# Fitting a nanobody to a patch of MutT

This site poses a mixed chemical problem: acidic and basic side chains sit among leucines and glycine-rich loops, so a binder must cover greasy surface while satisfying the polar groups beside it. The target is the DNA mismatch repair protein MutT from Chloroflexota, possibly one domain of it. Every structure and outcome here comes from prediction, with nothing measured at the bench.

Target: MTNDQIRPQVGVGVVFLQGSRVFLAKRHGSHGEDTWASAGGHLEMGETLEECARREAMEELGVTVGDLRFLCVTNIIAYDKHYLDIEFLGDIGEQEPVLAEPEAFTESGWFPLDDLPQPLFEAVRYALDSLDTGQYYYPGC

Starting nanobody: QVQLVESGGGLVQVGGSLRLSCVVSGSDFDQFYMGWYRQAPGKRREMVADINSSGDTFYAGSVKGRFTISRDNAKKTSYLQMNNVKPEDTGVYYCRLIDRRIYWGQGTQVTVSS

In silico complex, binder last:
Amino acid sequence: MTNDQIRPQVGVGVVFLQGSRVFLAKRHGSHGEDTWASAGGHLEMGETLEECARREAMEELGVTVGDLRFLCVTNIIAYDKHYLDIEFLGDIGEQEPVLAEPEAFTESGWFPLDDLPQPLFEAVRYALDSLDTGQYYYPGC
Amino acid sequence: QVQLVESGGGLVQVGGSLRLSCVVSGSDFDQFYMGWYRQAPGKRREMVADINSSGDTFYAGSVKGRFTISRDNAKKTSYLQMNNVKPEDTGVYYCRLIDRRIYWGQGTQVTVSS
């Protein structure tokens, strides 16, 4: 038996854009407390990465994601955690996100890409860099 | 490599109409989001209109009801129809494409005159 209690987990995040604005929510009650993040969570047994992105968006924000576009993979070692993070760009059309998990997020909004709230959660920081640069693999450190 | 070319800018009278076009060229891209942004002298670049892959549209409040964005995916082109233009619509209009990455055009000048 391998020691699965000390292995990295897999995280999945999804970024939503509306024009030049990104939807961000301020994390609460978990690692990266008080940092601004996109929707996301842990990959569960038996689901695809896309299924995870869609499930987390619905659970956290009450939105149904249409098209998804892969952005990047990041080996995140931060917040006393180690996880492999997969980020998507998602299309939610005209839907307005609503914080459905107030125990996980305290505030939210649409922020200009050139005037983002700080600090950003590490996963979304890489995802937004990927949107700007086209880089799709981040080794971490 | 991906290039965005805007056209259709120029001088237009208050209350008039103008149609901007943005043609995307290159290889290895898809059209996820297409949009139009503008920058007036001394101001930040702002979103004017955006259209997603499903055809849903989004507009700045200042242009809603006057401007219409559309796209023709086969021609890799987005359009901005500007009706009933006002002096505050003057600025440089930029095409934006998002595939996996954000791309910007060079911009086209629109000047609204009385």

Numbering is sequential along each chain and follows no antibody scheme. All edits are to the binder, and each variant is compared with the running best, initially the starting nanobody.

## 1. What happens when F29E and D56N arrive together?

The pair comes out far ahead in the prediction and joins the running best. In CDR2, Asp56 sits near the target's Glu94, so neutral Asn plausibly relieves a repulsion. Position 29 in CDR1 makes no lasting contact either way, while the backbones of binder Asp30 and Asp99 gain hydrogen bonds to target Arg69. Neither edit can be credited alone.

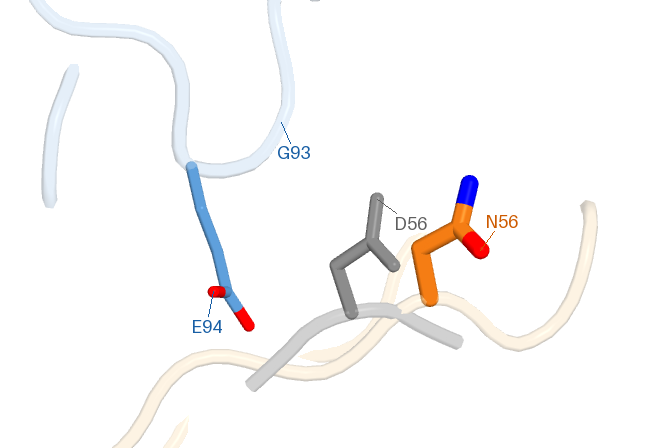
D56N beside target Gly93 and Glu94, with the old side chain gray, the new one orange and target residues blue. Here and below, any dashes link polar atoms that lie close in one sampled model; a bond that most other predictions lack is treated as absent in the text.

## 2. What does S54R do?

S54R leaves predicted affinity about the same and is not kept. Ser54 in CDR2 only grazes target Asp67, whereas Arg forms a salt bridge with it. The cost of shedding water may cancel that gain.

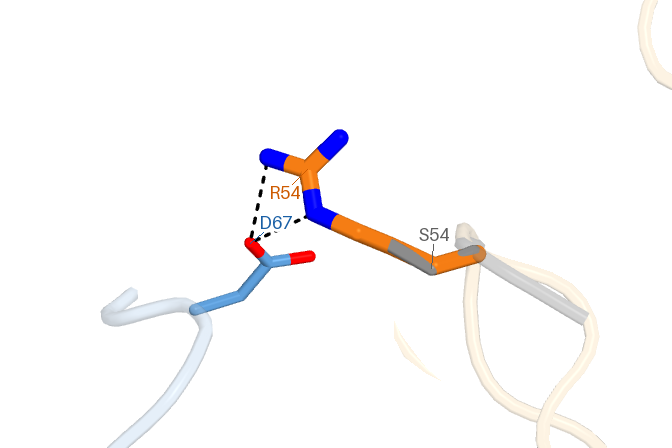
S54R beside target Asp67.

## 3. How do D99E and I102V fare?

These conservative CDR3 edits come out far behind in the prediction. Both positions keep their backbone hydrogen bonds, to target Arg69 and Leu131 respectively, and Val still touches Leu131. Binder Tyr33 trades its hydrogen bond with target Asp91 for one with the Leu17 backbone, but the contacts do not clearly explain the drop.

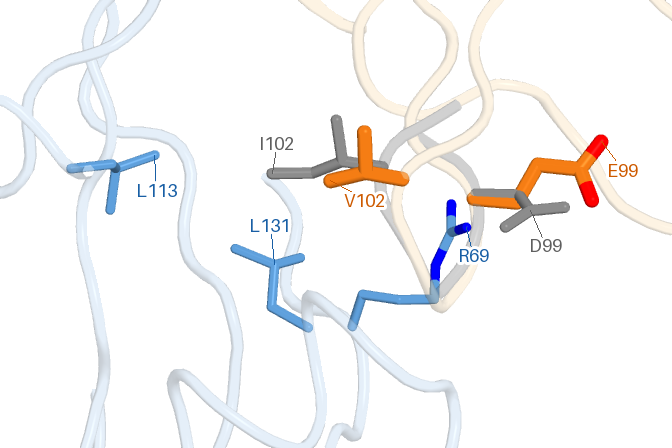
D99E and I102V with target Arg69, Leu113 and Leu131.

## 4. What about S54L with I102D?

The predicted effect is strongly negative, and no reliable pose emerges. Ser54 has little contact to lose, but Ile102 rests against target Leu131. A carboxylate probably suits that greasy neighbor poorly, though Leu54 may share the blame.

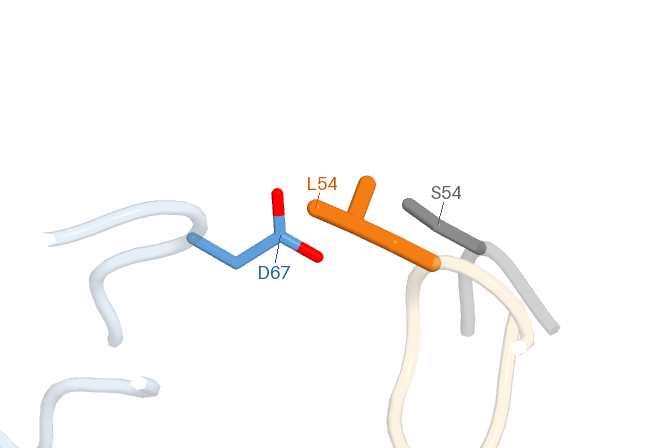
S54L near target Asp67, overlaid on the earlier design's pose.

## 5. What follows from F32I and D99Y?

Predicted affinity is far lower, with no dependable placement of the binder. Phe32 in CDR1 covers target residues 67–69 and 89–91, and Asp99 bonds to target Arg69 through its backbone. Either the branched Ile or the bulky Tyr could disturb this shared patch.

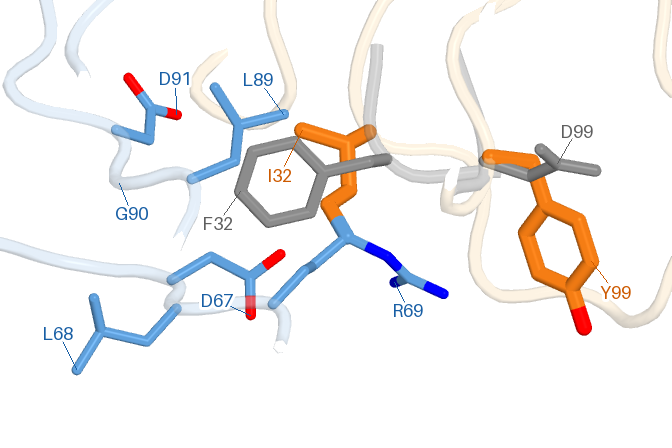
F32I and D99Y with target Asp67, Leu68, Arg69, Leu89, Gly90 and Asp91.

## 6. Does D50S matter?

D50S falls far behind in the prediction, leaving the pose uncertain. Asp50 in CDR2 only brushes target Gly19, so direct contact explains little. It may help organize the binder's own surface.

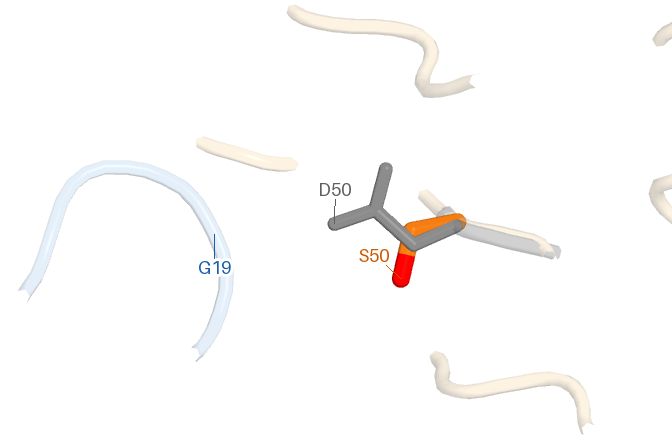
D50S near target Gly19, overlaid on the earlier design's pose.

## 7. How does S53L play out?

S53L has a large negative predicted effect and yields no convincing pose. Ser53 in CDR2 hydrogen-bonds to target Asp67. Leu cannot make that bond, and may also be too bulky for this polar spot.

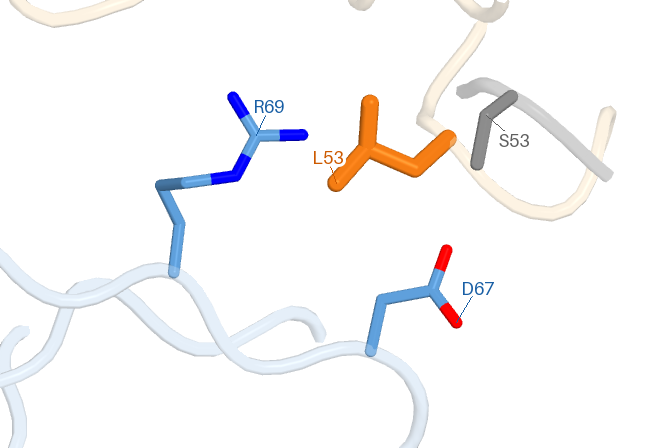
S53L near target Asp67 and Arg69, overlaid on the earlier design's pose.

## 8. Where do R101V and I102E lead?

Together they give much lower predicted affinity and no trustworthy pose. Arg101 in CDR3 bonds to the target's Asp132 backbone and lies along Thr133 and Gly134. Val lacks that reach, while Glu102 would bring charge toward target Leu131. Either could be responsible.

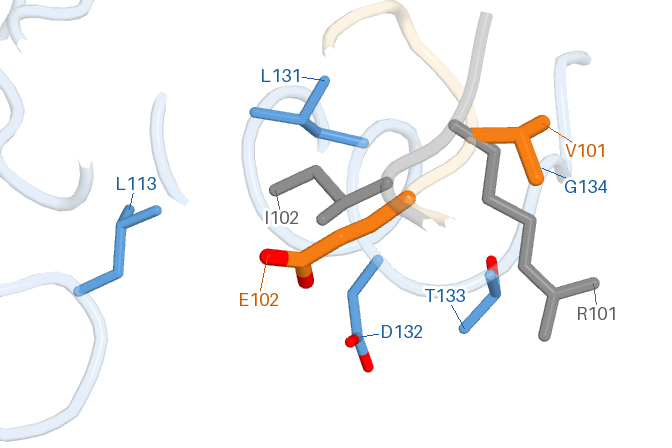
R101V and I102E with target Leu113, Leu131, Asp132, Thr133 and Gly134, overlaid on the earlier design's pose.

## 9. What does I102T do alone?

I102T comes out behind in the prediction. Thr keeps the backbone pairing with target Leu131 and adds a hydrogen bond to that backbone, but loses the packing. Binder Tyr33 also leaves target Asp91. With the other variants at 102, this suggests that a full-sized nonpolar side chain is worth more than the extra bond.

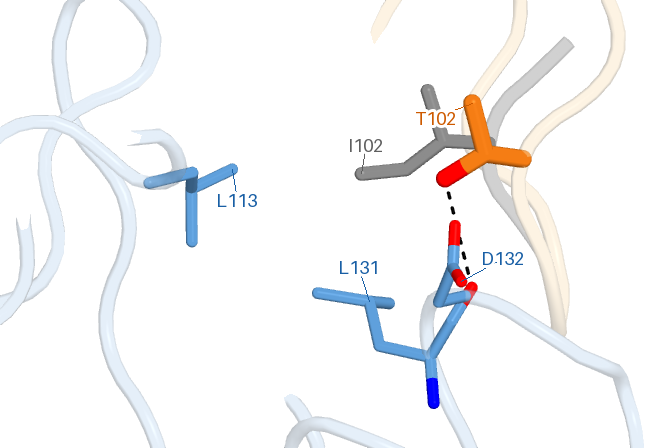
I102T with target Leu113, Leu131 and Asp132.

## 10. How does the interface respond to Y33G?

Predicted affinity drops sharply with Y33G. Tyr33 in CDR1 both leans against target Asp91 and hydrogen-bonds to it. Gly does neither and the pose shifts, suggesting that Tyr helps anchor the binder.

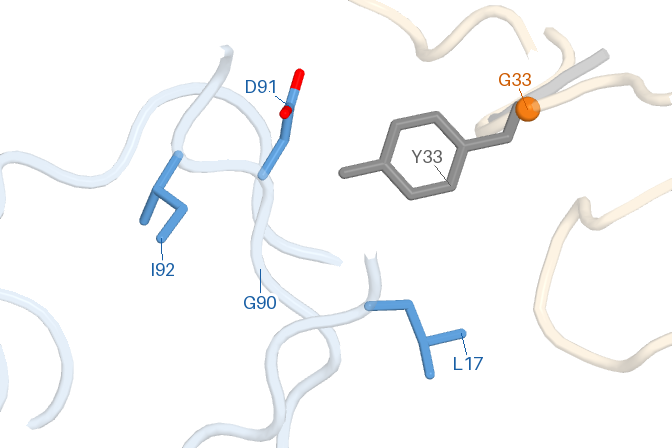
Y33G with target Leu17, Gly90, Asp91 and Ile92.

## 11. What does R96L change?

R96L lands far behind in the prediction. Arg96 in CDR3 hydrogen-bonds to the target's Gly19 backbone, whereas Leu merely rests against that residue. The loop's exposed backbone probably needs a polar partner.

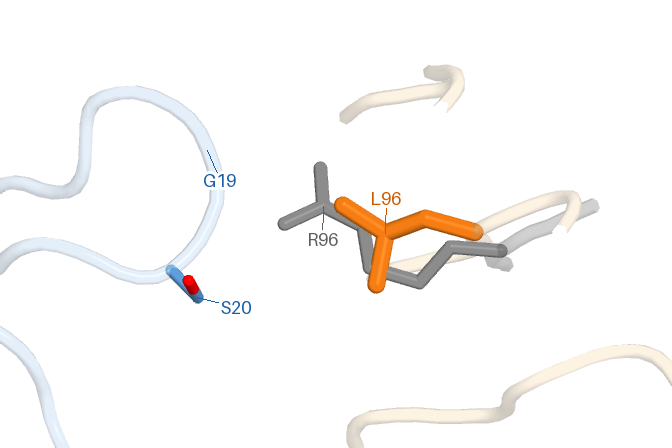
R96L beside target Gly19 and Ser20.

## 12. What comes of S54Y and T57R?

The predicted effect of this CDR2 pair is strongly negative. Tyr54 bonds to the target's Gly66 backbone and touches Asp91 and Gly93, while Arg57 loses Thr's faint contact with target Glu94. Binder Phe32 lets go of target Leu68. The contacts leave the loss unexplained, and show that adding them guarantees nothing.

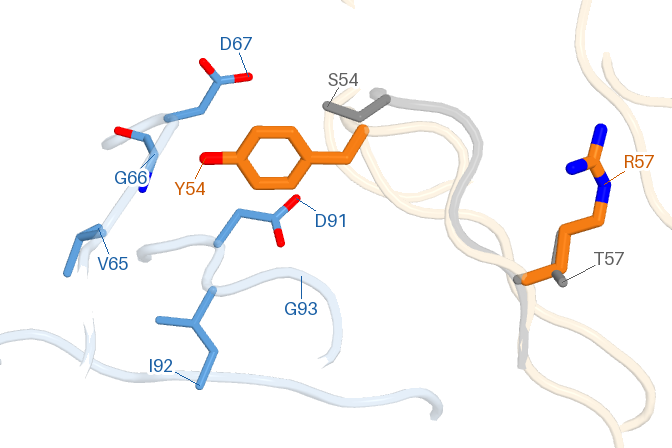
S54Y and T57R with target Val65, Gly66, Asp67, Asp91, Ile92 and Gly93, the old binder overlaid on the new pose.

## 13. How does I98L compare?

I98L gives far lower predicted affinity, and the binder finds no reliable position. Ile98 in CDR3 lightly touches target Leu17, Leu89 and Leu131. Since Leu is an isomer of Ile, shape or loop conformation is the likely issue.

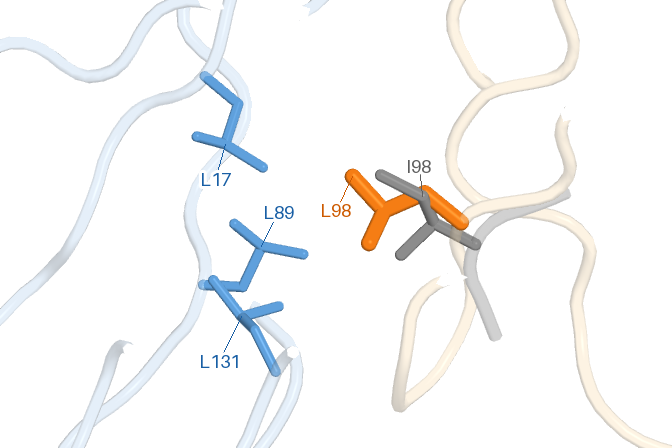
I98L with target Leu17, Leu89 and Leu131.

## 14. And R96I?

R96I ends up far behind in the prediction. Ile gives up the hydrogen bond to target Gly19 and only skims Ser20, while binder Tyr33 loses target Asp91. Both nonpolar replacements thus point to a need for a hydrogen-bond donor here.

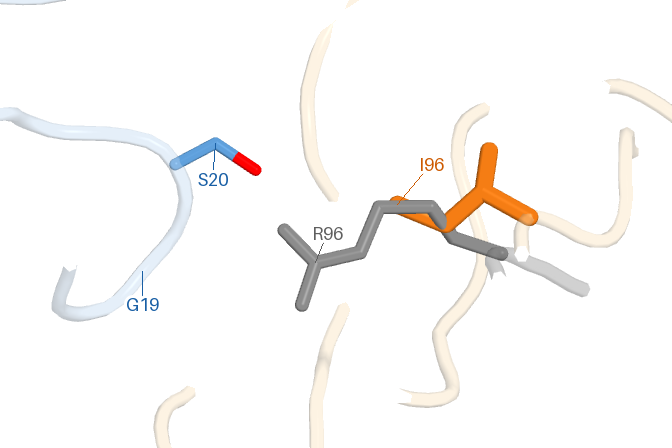
R96I beside target Gly19 and Ser20.

## 15. What difference does R101K make?

R101K is roughly level in the prediction, so Arg stays. Lys loses the hydrogen bond to the target's Asp132 backbone but lies along Asp132, Thr133 and Gly134. A long, basic side chain seems sufficient.

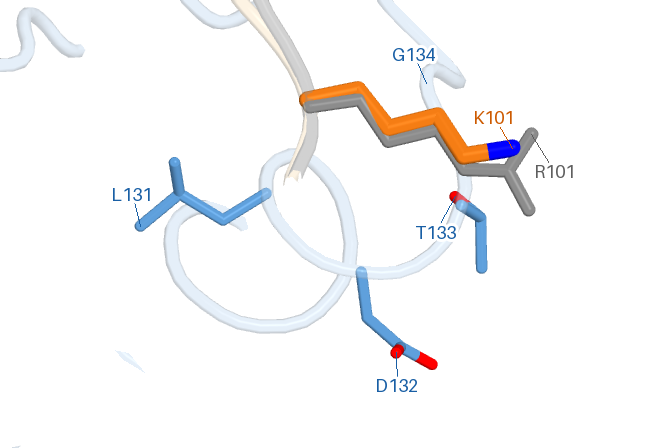
R101K with target Leu131, Asp132, Thr133 and Gly134.

## 16. What is the effect of F58W?

Predicted affinity is higher, and F58W enters the running best. In CDR2, Phe58 contacts target Gln18 and Glu94, whereas Trp covers Gln18, Gly19 and Gly93. Glycines leave backbone exposed, which plausibly suits a broad, flat ring. Binder Asn56 now meets target Glu94, and Tyr33 reaches target Leu17.

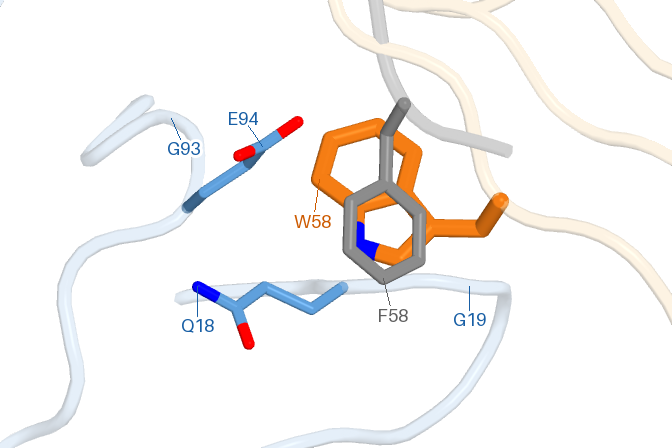
F58W with target Gln18, Gly19, Gly93 and Glu94.

## 17. How does F32L turn out?

F32L comes out ahead in the prediction and is kept. Leu retains target Asp67, Arg69 and Leu89 but releases Gly90 and Asp91. Binder Tyr33 regains the packing against Asp91 that it lost with F58W, perhaps because Leu leaves room, although binder Ser53 loses its bond to Asp67. The earlier Ile32 differs in branching and came with D99Y, so size alone is no rule.

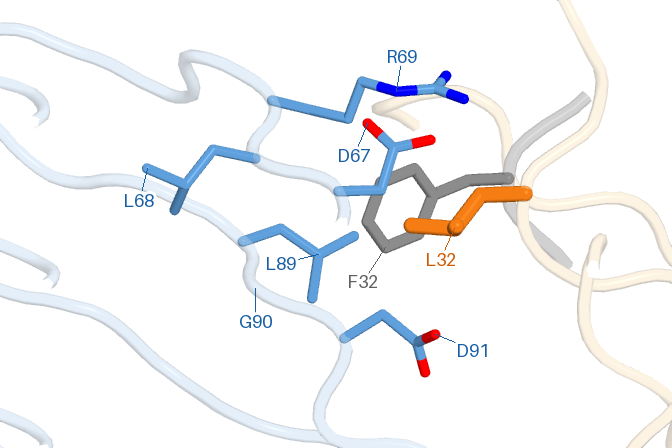
F32L with target Asp67, Leu68, Arg69, Leu89, Gly90 and Asp91.

## What does this target want?

The best design overall carries F29E, F32L, D56N and F58W. It has a confidently modelled interface and comes out far ahead of the start in the prediction.

Final nanobody: QVQLVESGGGLVQVGGSLRLSCVVSGSDEDQLYMGWYRQAPGKRREMVADINSSGNTWYAGSVKGRFTISRDNAKKTSYLQMNNVKPEDTGVYYCRLIDRRIYWGQGTQVTVSS

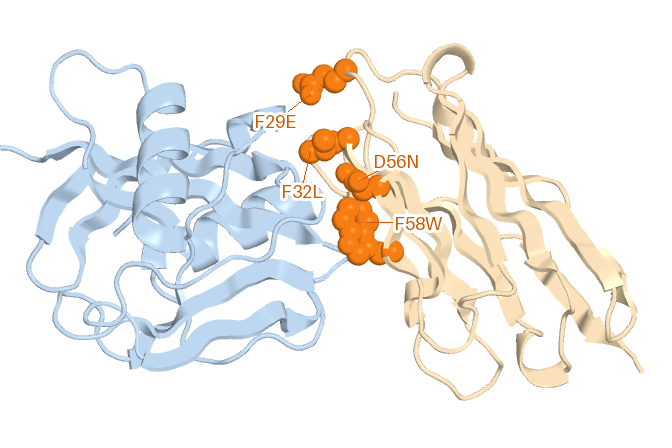
The final complex, with the target pale blue, the binder pale orange and side chains that differ from the start as orange spheres.

The predictions favor nonpolar cover in three places: Leu32 over target Asp67, Arg69 and Leu89; Trp58 across target Gln18, Gly19 and Gly93; and Ile102 against target Leu131, with their backbones paired.

Around these, they favor well-placed polar groups. Tyr33 bridges target Leu17 and Asp91, Arg96 hydrogen-bonds to the target's Gly19–Ser20 loop, and Arg or Lys at 101 lies along target Thr133 and Gly134. A neutral residue at 56 probably suits target Glu94, though that edit is never tested alone.

The predictions also favor keeping Asp50, Ser53 and Ile98, however modest their contacts look. They argue against nonpolar replacements at 96, polar or charged ones at 102, stripping the side chain from 33, and assuming that an extra salt bridge or hydrogen bond will pay off.